The starting design was a 66-residue minibinder modelled against a glycerophosphoryl diester phosphodiesterase from an unclassified Streptomyces, possibly just one domain of it.

Target sequence: MGVEPENTLRSFVRAEASGMDAIELDLHLSKDGALAVMHDADVDRTTDGTGPIAAKTLAELRELDAGRGERIPVFEEVLEAVSSPLQAEIKDVAAARALADVLLERDLVGRVEVSSFHDEAVTEIARLVPGVRTVLIASRWGGTWWTGRRRRARRRSR

Starting binder: MPVYILFKSDGSLTVRSGGDEIEAYPDGDHAKLEWTNAKIKPRIISENEVLVKFPEEEVIIEFEEN

Computed backbone of the complex, before any changes:
Amino acid sequence: MGVEPENTLRSFVRAEASGMDAIELDLHLSKDGALAVMHDADVDRTTDGTGPIAAKTLAELRELDAGRGERIPVFEEVLEAVSSPLQAEIKDVAAARALADVLLERDLVGRVEVSSFHDEAVTEIARLVPGVRTVLIASRWGGTWWTGRRRRARRRSR
Amino acid sequence: MPVYILFKSDGSLTVRSGGDEIEAYPDGDHAKLEWTNAKIKPRIISENEVLVKFPEEEVIIEFEEN
């Protein structure tokens, strides 16, 4: 059984065909403001190129082979290739603003959930896109949630 | 303004203040916090603590490994 290259249109189409509840993808801004779909901030690990996504134009990114002839997708291509709900991870405020524009323009609030390890990025897109589901990815987790009473929430006065 | 905290049997935690709520849950190696109301503003303050600002209250959610 072949393994599809990660974060490619081929992998997303296959995930949808296999019955996944949602398609997960990672977004980075190119030099010219395109929402490129790739896990890493640079192209080195998964393509035949090198260097940061932020230093390349979309045209330059499109020249790279992302595995088995697949190209680095842009977010809009994924929207056209699949109909599943999307879980989009952003890495910074600039990506949040670019993604917000697409979500509003194409009326995607009900389809796209936005996540980040960066609280400022999710806070910004929550502000820009009323009603969007946002997820902050807070910590690494290796044990049970509820060993004893050690998991807690407490009030903090203003 | 009262703060309501609900610990669920599936390991999740819901924190509510007024009509606003945020849910914390495990997903793989991470704790995740999910909400839809732009007035709720979570901020990571340490490797295992998130400060959640509601309109009239602030709550610290702490995640401990055991």

Residue numbers above 100 below belong to the target, and the lower ones to the binder. The binder's fourth strand paired with a target strand, with A31, L33 and W35 hydrogen bonding through their backbones to A138, L136 and T134. W35 also nestled against V122, while P42 and I44 covered L136. On a second front, the binder's seventh strand ran along the target's arginine-rich tail, where E57, E62 and E64 formed salt bridges.

All structures and binding changes here were computed, not measured. At each step, a script made one or two swaps in the parent, meaning the best design up to then.

Bearing K8->H and I44->D, the binder was predicted to bind less strongly than the starting design. H8 found a contact with V135, but D44 lost both the isoleucine's packing on L136 and its backbone hydrogen bond to D119, and the pose shifted. A carboxylate is a poor match for a leucine and a nearby aspartate, so I44->D is the likelier culprit, though it wasn't tested alone.

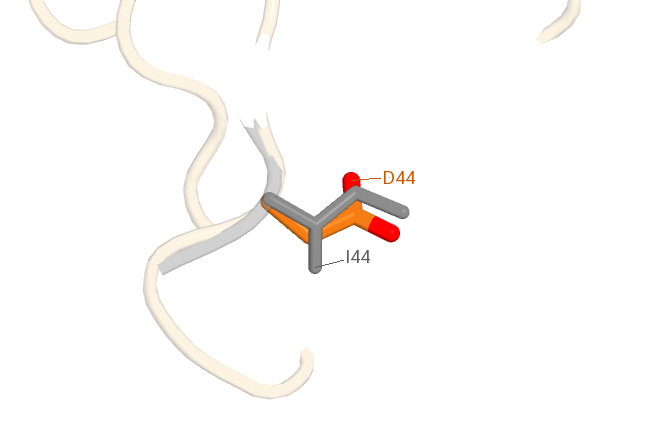
I44->D with the old binder laid onto the new pose, the old side chain gray and the new one orange; target residues are blue in the close-ups, but none is near enough here. Only one of the repeated predictions is pictured each time, with dashes for its possible hydrogen bonds; the description keeps to bonds found in a majority of the models.

The D29->S, E56->A variant was a worse predicted binder than the parent. Both loop residues had only grazed the target, D29 at S139 and R140, and E56 at R158. The variant could not be placed reliably. Losing two acids near arginines may have mattered, but such light contacts explain little.

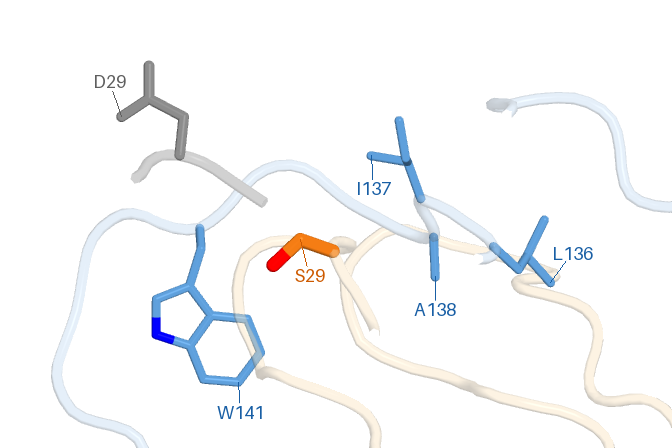
D29->S laid onto the parent's pose, with target L136, I137, A138 and W141.

Carrying E56->N, the binder was expected to bind about like the parent. The faint contact with R158 went away, and elsewhere N48 settled against W141. The charge at 56 appeared dispensable, and the parent was kept.

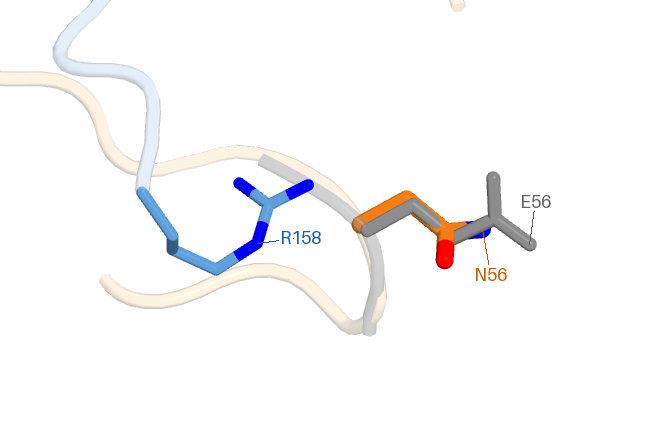
E56->N with target R158.

In the K32->M, F54->A variant, the modelled interaction was greatly weakened. K32 had lain across V135 and I137, whereas F54 had no lasting target contact. No trustworthy pose emerged. Methionine could plausibly mimic the greasy stem of lysine, so removing a large aromatic at 54 may have hurt the binder's own fold, but the two effects can't be separated.

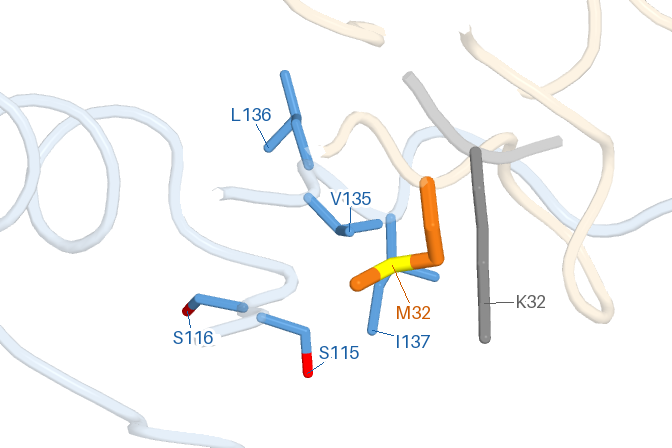
K32->M laid onto the parent's pose, with target V135, L136 and I137.

With D29->E and I61->T, the binder was predicted to bind less strongly. E29 gained a backbone hydrogen bond with W141, and T61 still brushed A153, though no longer R152. Along the same strand, E58 and V59 lost their packing on R156 and A153, so a looser hold on the tail may have outweighed the new bond.

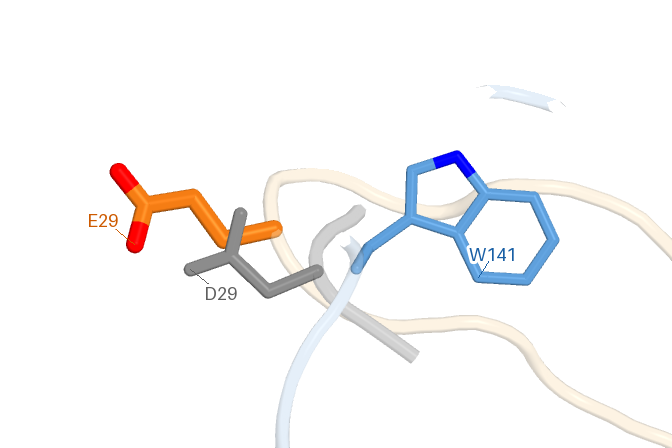
D29->E with target W141.

The E57->A, I61->M variant was computed to be about as good a binder as the parent, which stayed in place. A57 gave up the glutamate's packing and salt bridge with R155, and E58 came off R156, while V3 moved against R155. M61 skimmed R152 and A153 just as isoleucine had. That salt bridge seemed replaceable, as exposed ones often are.

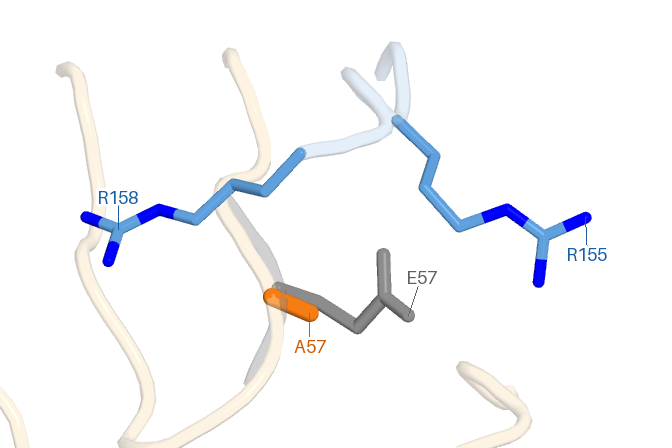
E57->A with target R155 and R158.

Carrying Y25->E and P26->D, the binder was expected to bind far worse. P26 had rested on W145 and Y25 had lightly touched V135, and the variant had no dependable pose. Two adjacent acids probably suited those nonpolar partners badly, and may have disturbed the binder's third strand too.

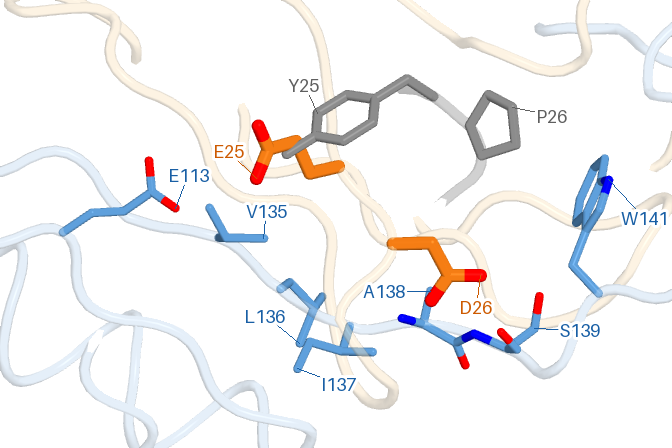
Y25->E and P26->D laid onto the parent's pose, with target E113, V135, I137 and W141.

In the F7->Y, E64->L variant, the predicted interaction was strengthened, and this became the parent. F7 had leaned on R151, while Y7 packed on T147 and G148 and hydrogen bonded to the G148 backbone, something a phenylalanine side chain cannot do. L64 traded the glutamate's R150 packing and R152 salt bridge for contact with T147. M1 and V59 lost their holds on the tail. The pair apparently did better around T147 than on the arginines, though the credit can't be divided.

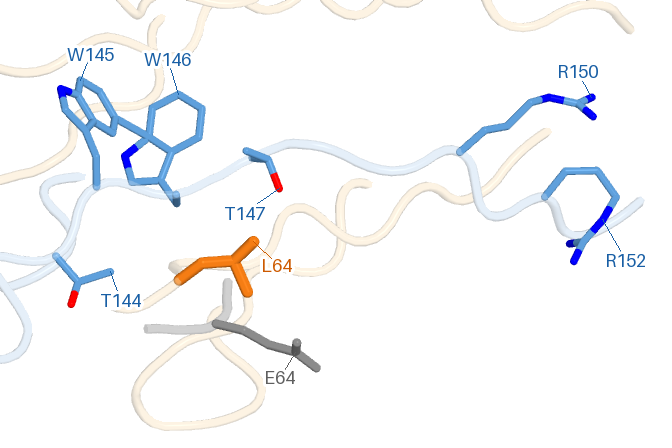
E64->L with target W145, W146, T147, R150 and R152.

Bearing W35->H, the binder was predicted to bind less strongly than this new parent. Histidine kept the hydrogen bonds to T134 but lost the packing on V122, T134, V135 and L136. New contacts from M1, Y7 and K8 to the tail didn't make up for it. This single swap suggests that the large nonpolar surface of the indole mattered beyond the hydrogen bonds.

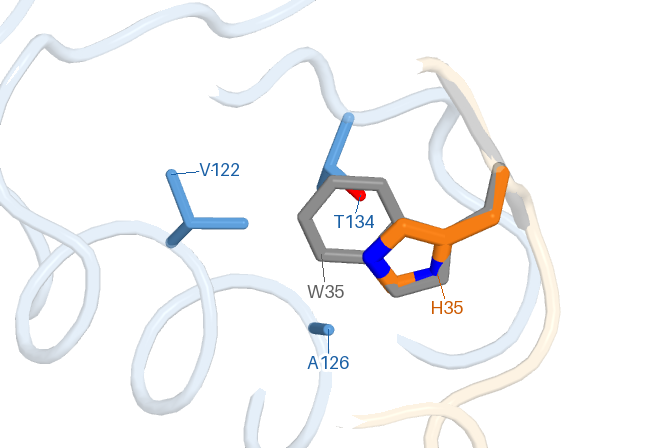
W35->H with the old binder laid onto the new pose, showing target V122, A126 and T134.

The E56->Y variant was modelled as about the parent's equal and was not kept. Tyrosine lost the glancing contact with R158 and found no steady partner. As with asparagine earlier, this loop position seemed to contribute little.

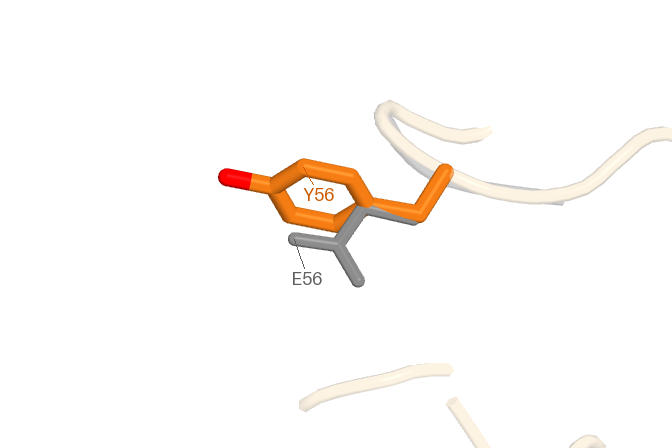
E56->Y with the old binder laid onto the new pose and no target residue close enough to draw.

Carrying A31->V and I44->K, the binder was expected to bind far worse. A31 had paired with the A138 backbone, and I44 had covered L136 and bonded to D119. The variant had no convincing placement. Valine may have crowded the strand pairing, or lysine may have put a charge on the nonpolar patch. Both charged replacements at 44 had now lost out, each alongside another swap.

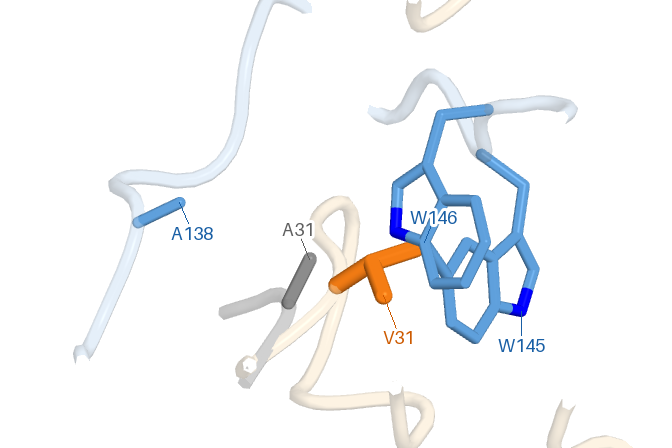
A31->V laid onto the parent's pose, with target A138, W145 and W146.

In the G11->Y, L64->F variant, the computed interaction was strengthened, and both swaps were carried forward. G11 had merely brushed W146, whereas Y11 packed on T147. Position 64 moved from T147 to R152, and W35 lost a hydrogen bond to T134. A ring in place of glycine adds contact surface, and aromatics sit well against arginine, so either swap could have helped.

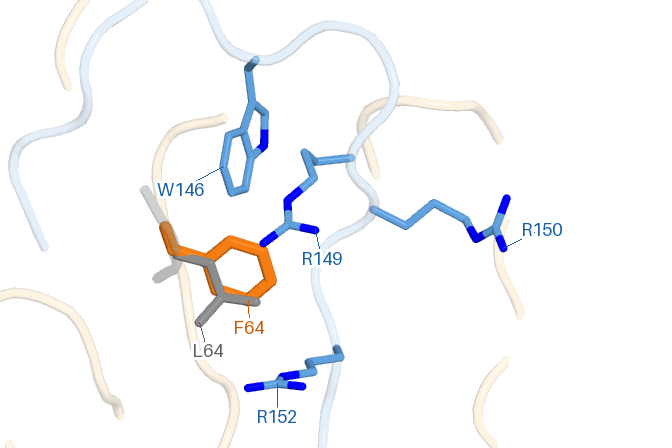
L64->F with the old binder laid onto the new pose, showing target W146, R149, R150 and R152.

Bearing G28->S and E49->Y, the binder was predicted to bind much less strongly. In the current parent E49 formed a salt bridge with R154, and G28 had no steady contact. The variant's pose was too uncertain to read. Losing the bridge is one possible cause, and another is that the loop needed backbone angles that glycine adopts most easily.

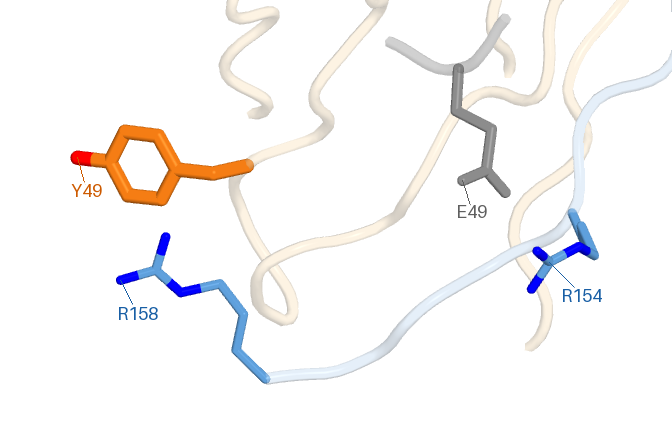
E49->Y laid onto the parent's pose, with target R154 and R158.

The D29->W, K53->W variant was a far worse predicted binder. By now D29 packed on R140 and formed a salt bridge with it, while K53 had no regular partner on the target. No reliable complex came out. Tryptophan could not supply that charge pairing, and two bulky rings may also have been hard to accommodate.

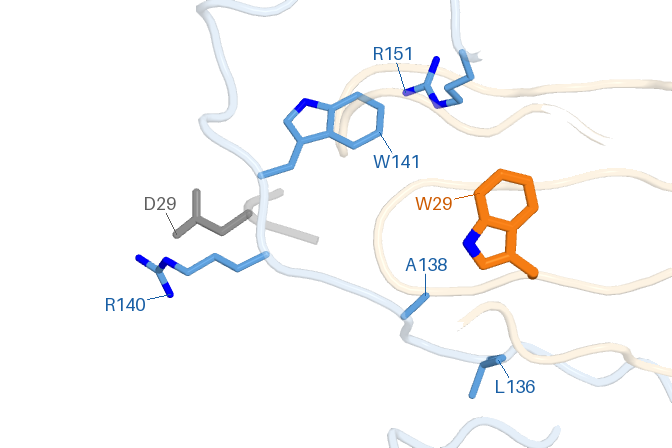
D29->W laid onto the parent's pose, with target A138, R140 and W141.

Carrying K32->F and E57->M, the binder was expected to bind far worse. K32 had still spanned V135 and I137, and E57 only just reached R155. Again the binder could not be docked with confidence. Since alanine had been tolerated at 57 in an earlier parent, suspicion falls on 32, where a rigid ring may fit less well than a flexible lysine.

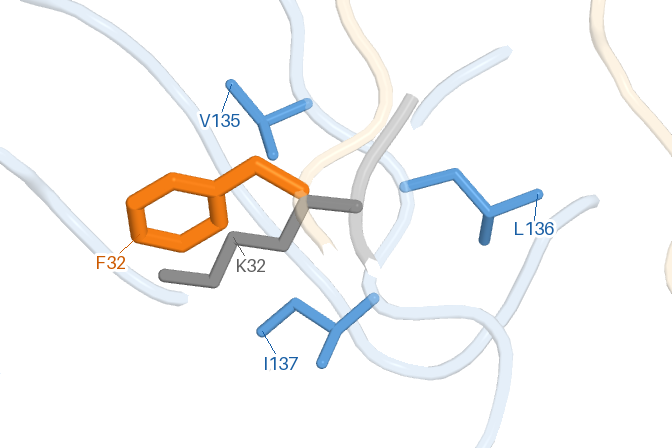
K32->F laid onto the parent's pose, with target V135, L136 and I137.

In the R43->V, I61->A variant, the modelled interaction was greatly weakened. R43 had packed on the acidic D119, which valine hardly reached, and A61 stayed at the fringe of the tail. The pose shifted, bringing K8 onto W141 and S9 and P26 to S139 and R140, but costing the packing of I5 on A153, K32 on I137 and I44 on A138. Shortening both side chains may have removed support for the original seating.

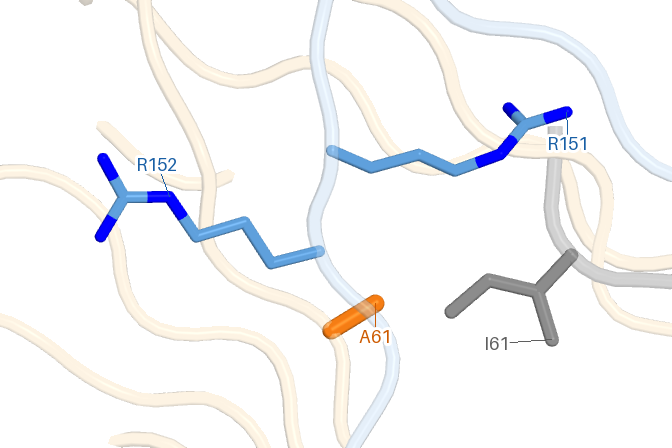
I61->A with the old binder laid onto the new pose, showing target R151 and R152.

With Y7->F, a return to the starting residue, the binder was predicted to bind less strongly. Y7 only grazed R151 in this parent, F7 had no steady contact, and I44 lost its packing on A138. This isolated a benefit from the hydroxyl, though the contacts don't show why, since the earlier bond to G148 was no longer evident.

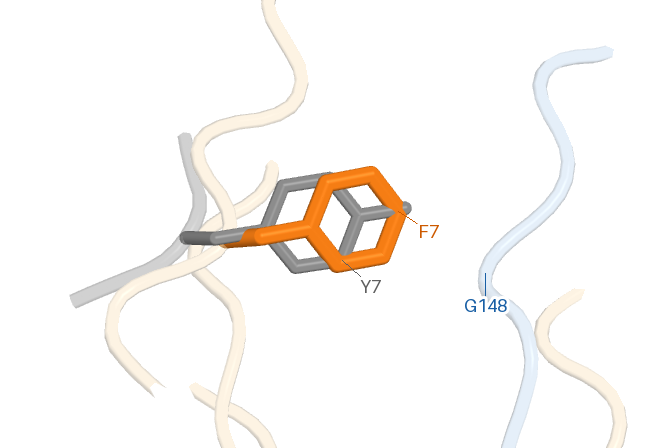
Y7->F with the old binder laid onto the new pose, showing target G148.

The P26->W, I61->Q variant was computed to be a far worse binder. P26 had no steady contact in this parent, and W26 reached W141, while Q61 remained marginal along the tail. The pose shifted, pulling P42 off L136, R43 off D119 and I5 off A153. The new aromatic contact apparently did not repay those losses.

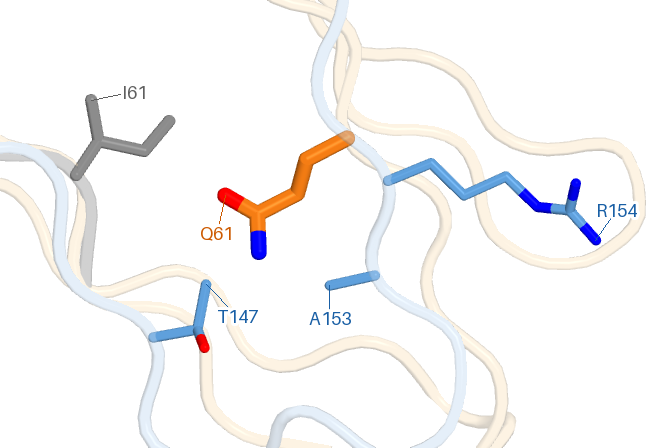
I61->Q with the old binder laid onto the new pose, showing target T147, A153 and R154.

Carrying E34->M, the binder was expected to bind far better, and it replaced the parent. E34 had packed on R133 and V135 and formed a salt bridge with R133, but it also sat close to the negative E113. Methionine kept the packing and shed the charge. The pose shifted, with L6 and K8 packing on W141 and the H30 backbone bonding to it, while I5 left A153. Relief from repulsion and a better match to V135 probably outweighed the lost bridge.

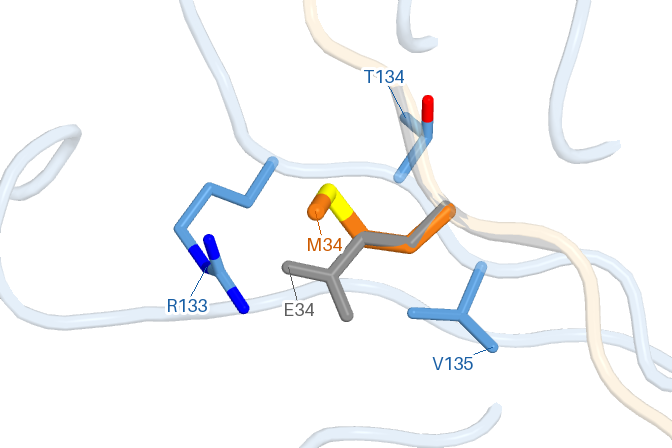
E34->M with the old binder laid onto the new pose, showing target R133, T134 and V135.

That variant was the best overall, with a confidently modelled interface and far better predicted binding than the start. Its net changes were F7->Y, G11->Y, E34->M and E64->F.

Final binder: MPVYILYKSDYSLTVRSGGDEIEAYPDGDHAKLMWTNAKIKPRIISENEVLVKFPEEEVIIEFFEN

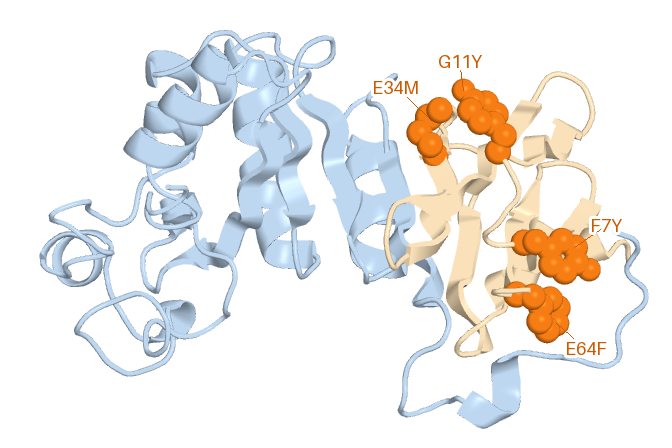
The whole final complex, with the target pale blue, the binder pale orange and side chains that differ from the start as orange spheres.

For this target, the predictions favor a binder that pairs its backbone with the T134 to S139 strand, here through positions 31, 33 and 35, and covers the nonpolar surface beside it. The best-supported choices are tryptophan at 35, against V122 and L136, and an uncharged, flexible side chain such as methionine at 34, over V135. Paired swaps argue more tentatively for a small residue at 31, lysine at 32, arginine at 43 and a hydrophobe at 44.

In the final model W141 was the other hub, surrounded by L6, K8, P26, A31, F63, E65 and the backbone of residues 28 to 30. The tail mattered less there, with E62 still bridging to R152, and position 56 had tolerated very different side chains. Tyrosine at 7 and the aromatic pair at 11 and 64 were favored when tested, although none of them kept a steady contact in the final pose.

The predictions weigh against an acid near E113 and against shrinking W35. Less firmly, they also disfavor charges over L136, replacing P26, and altering G28 or D29 in the loop that leads into the pairing strand.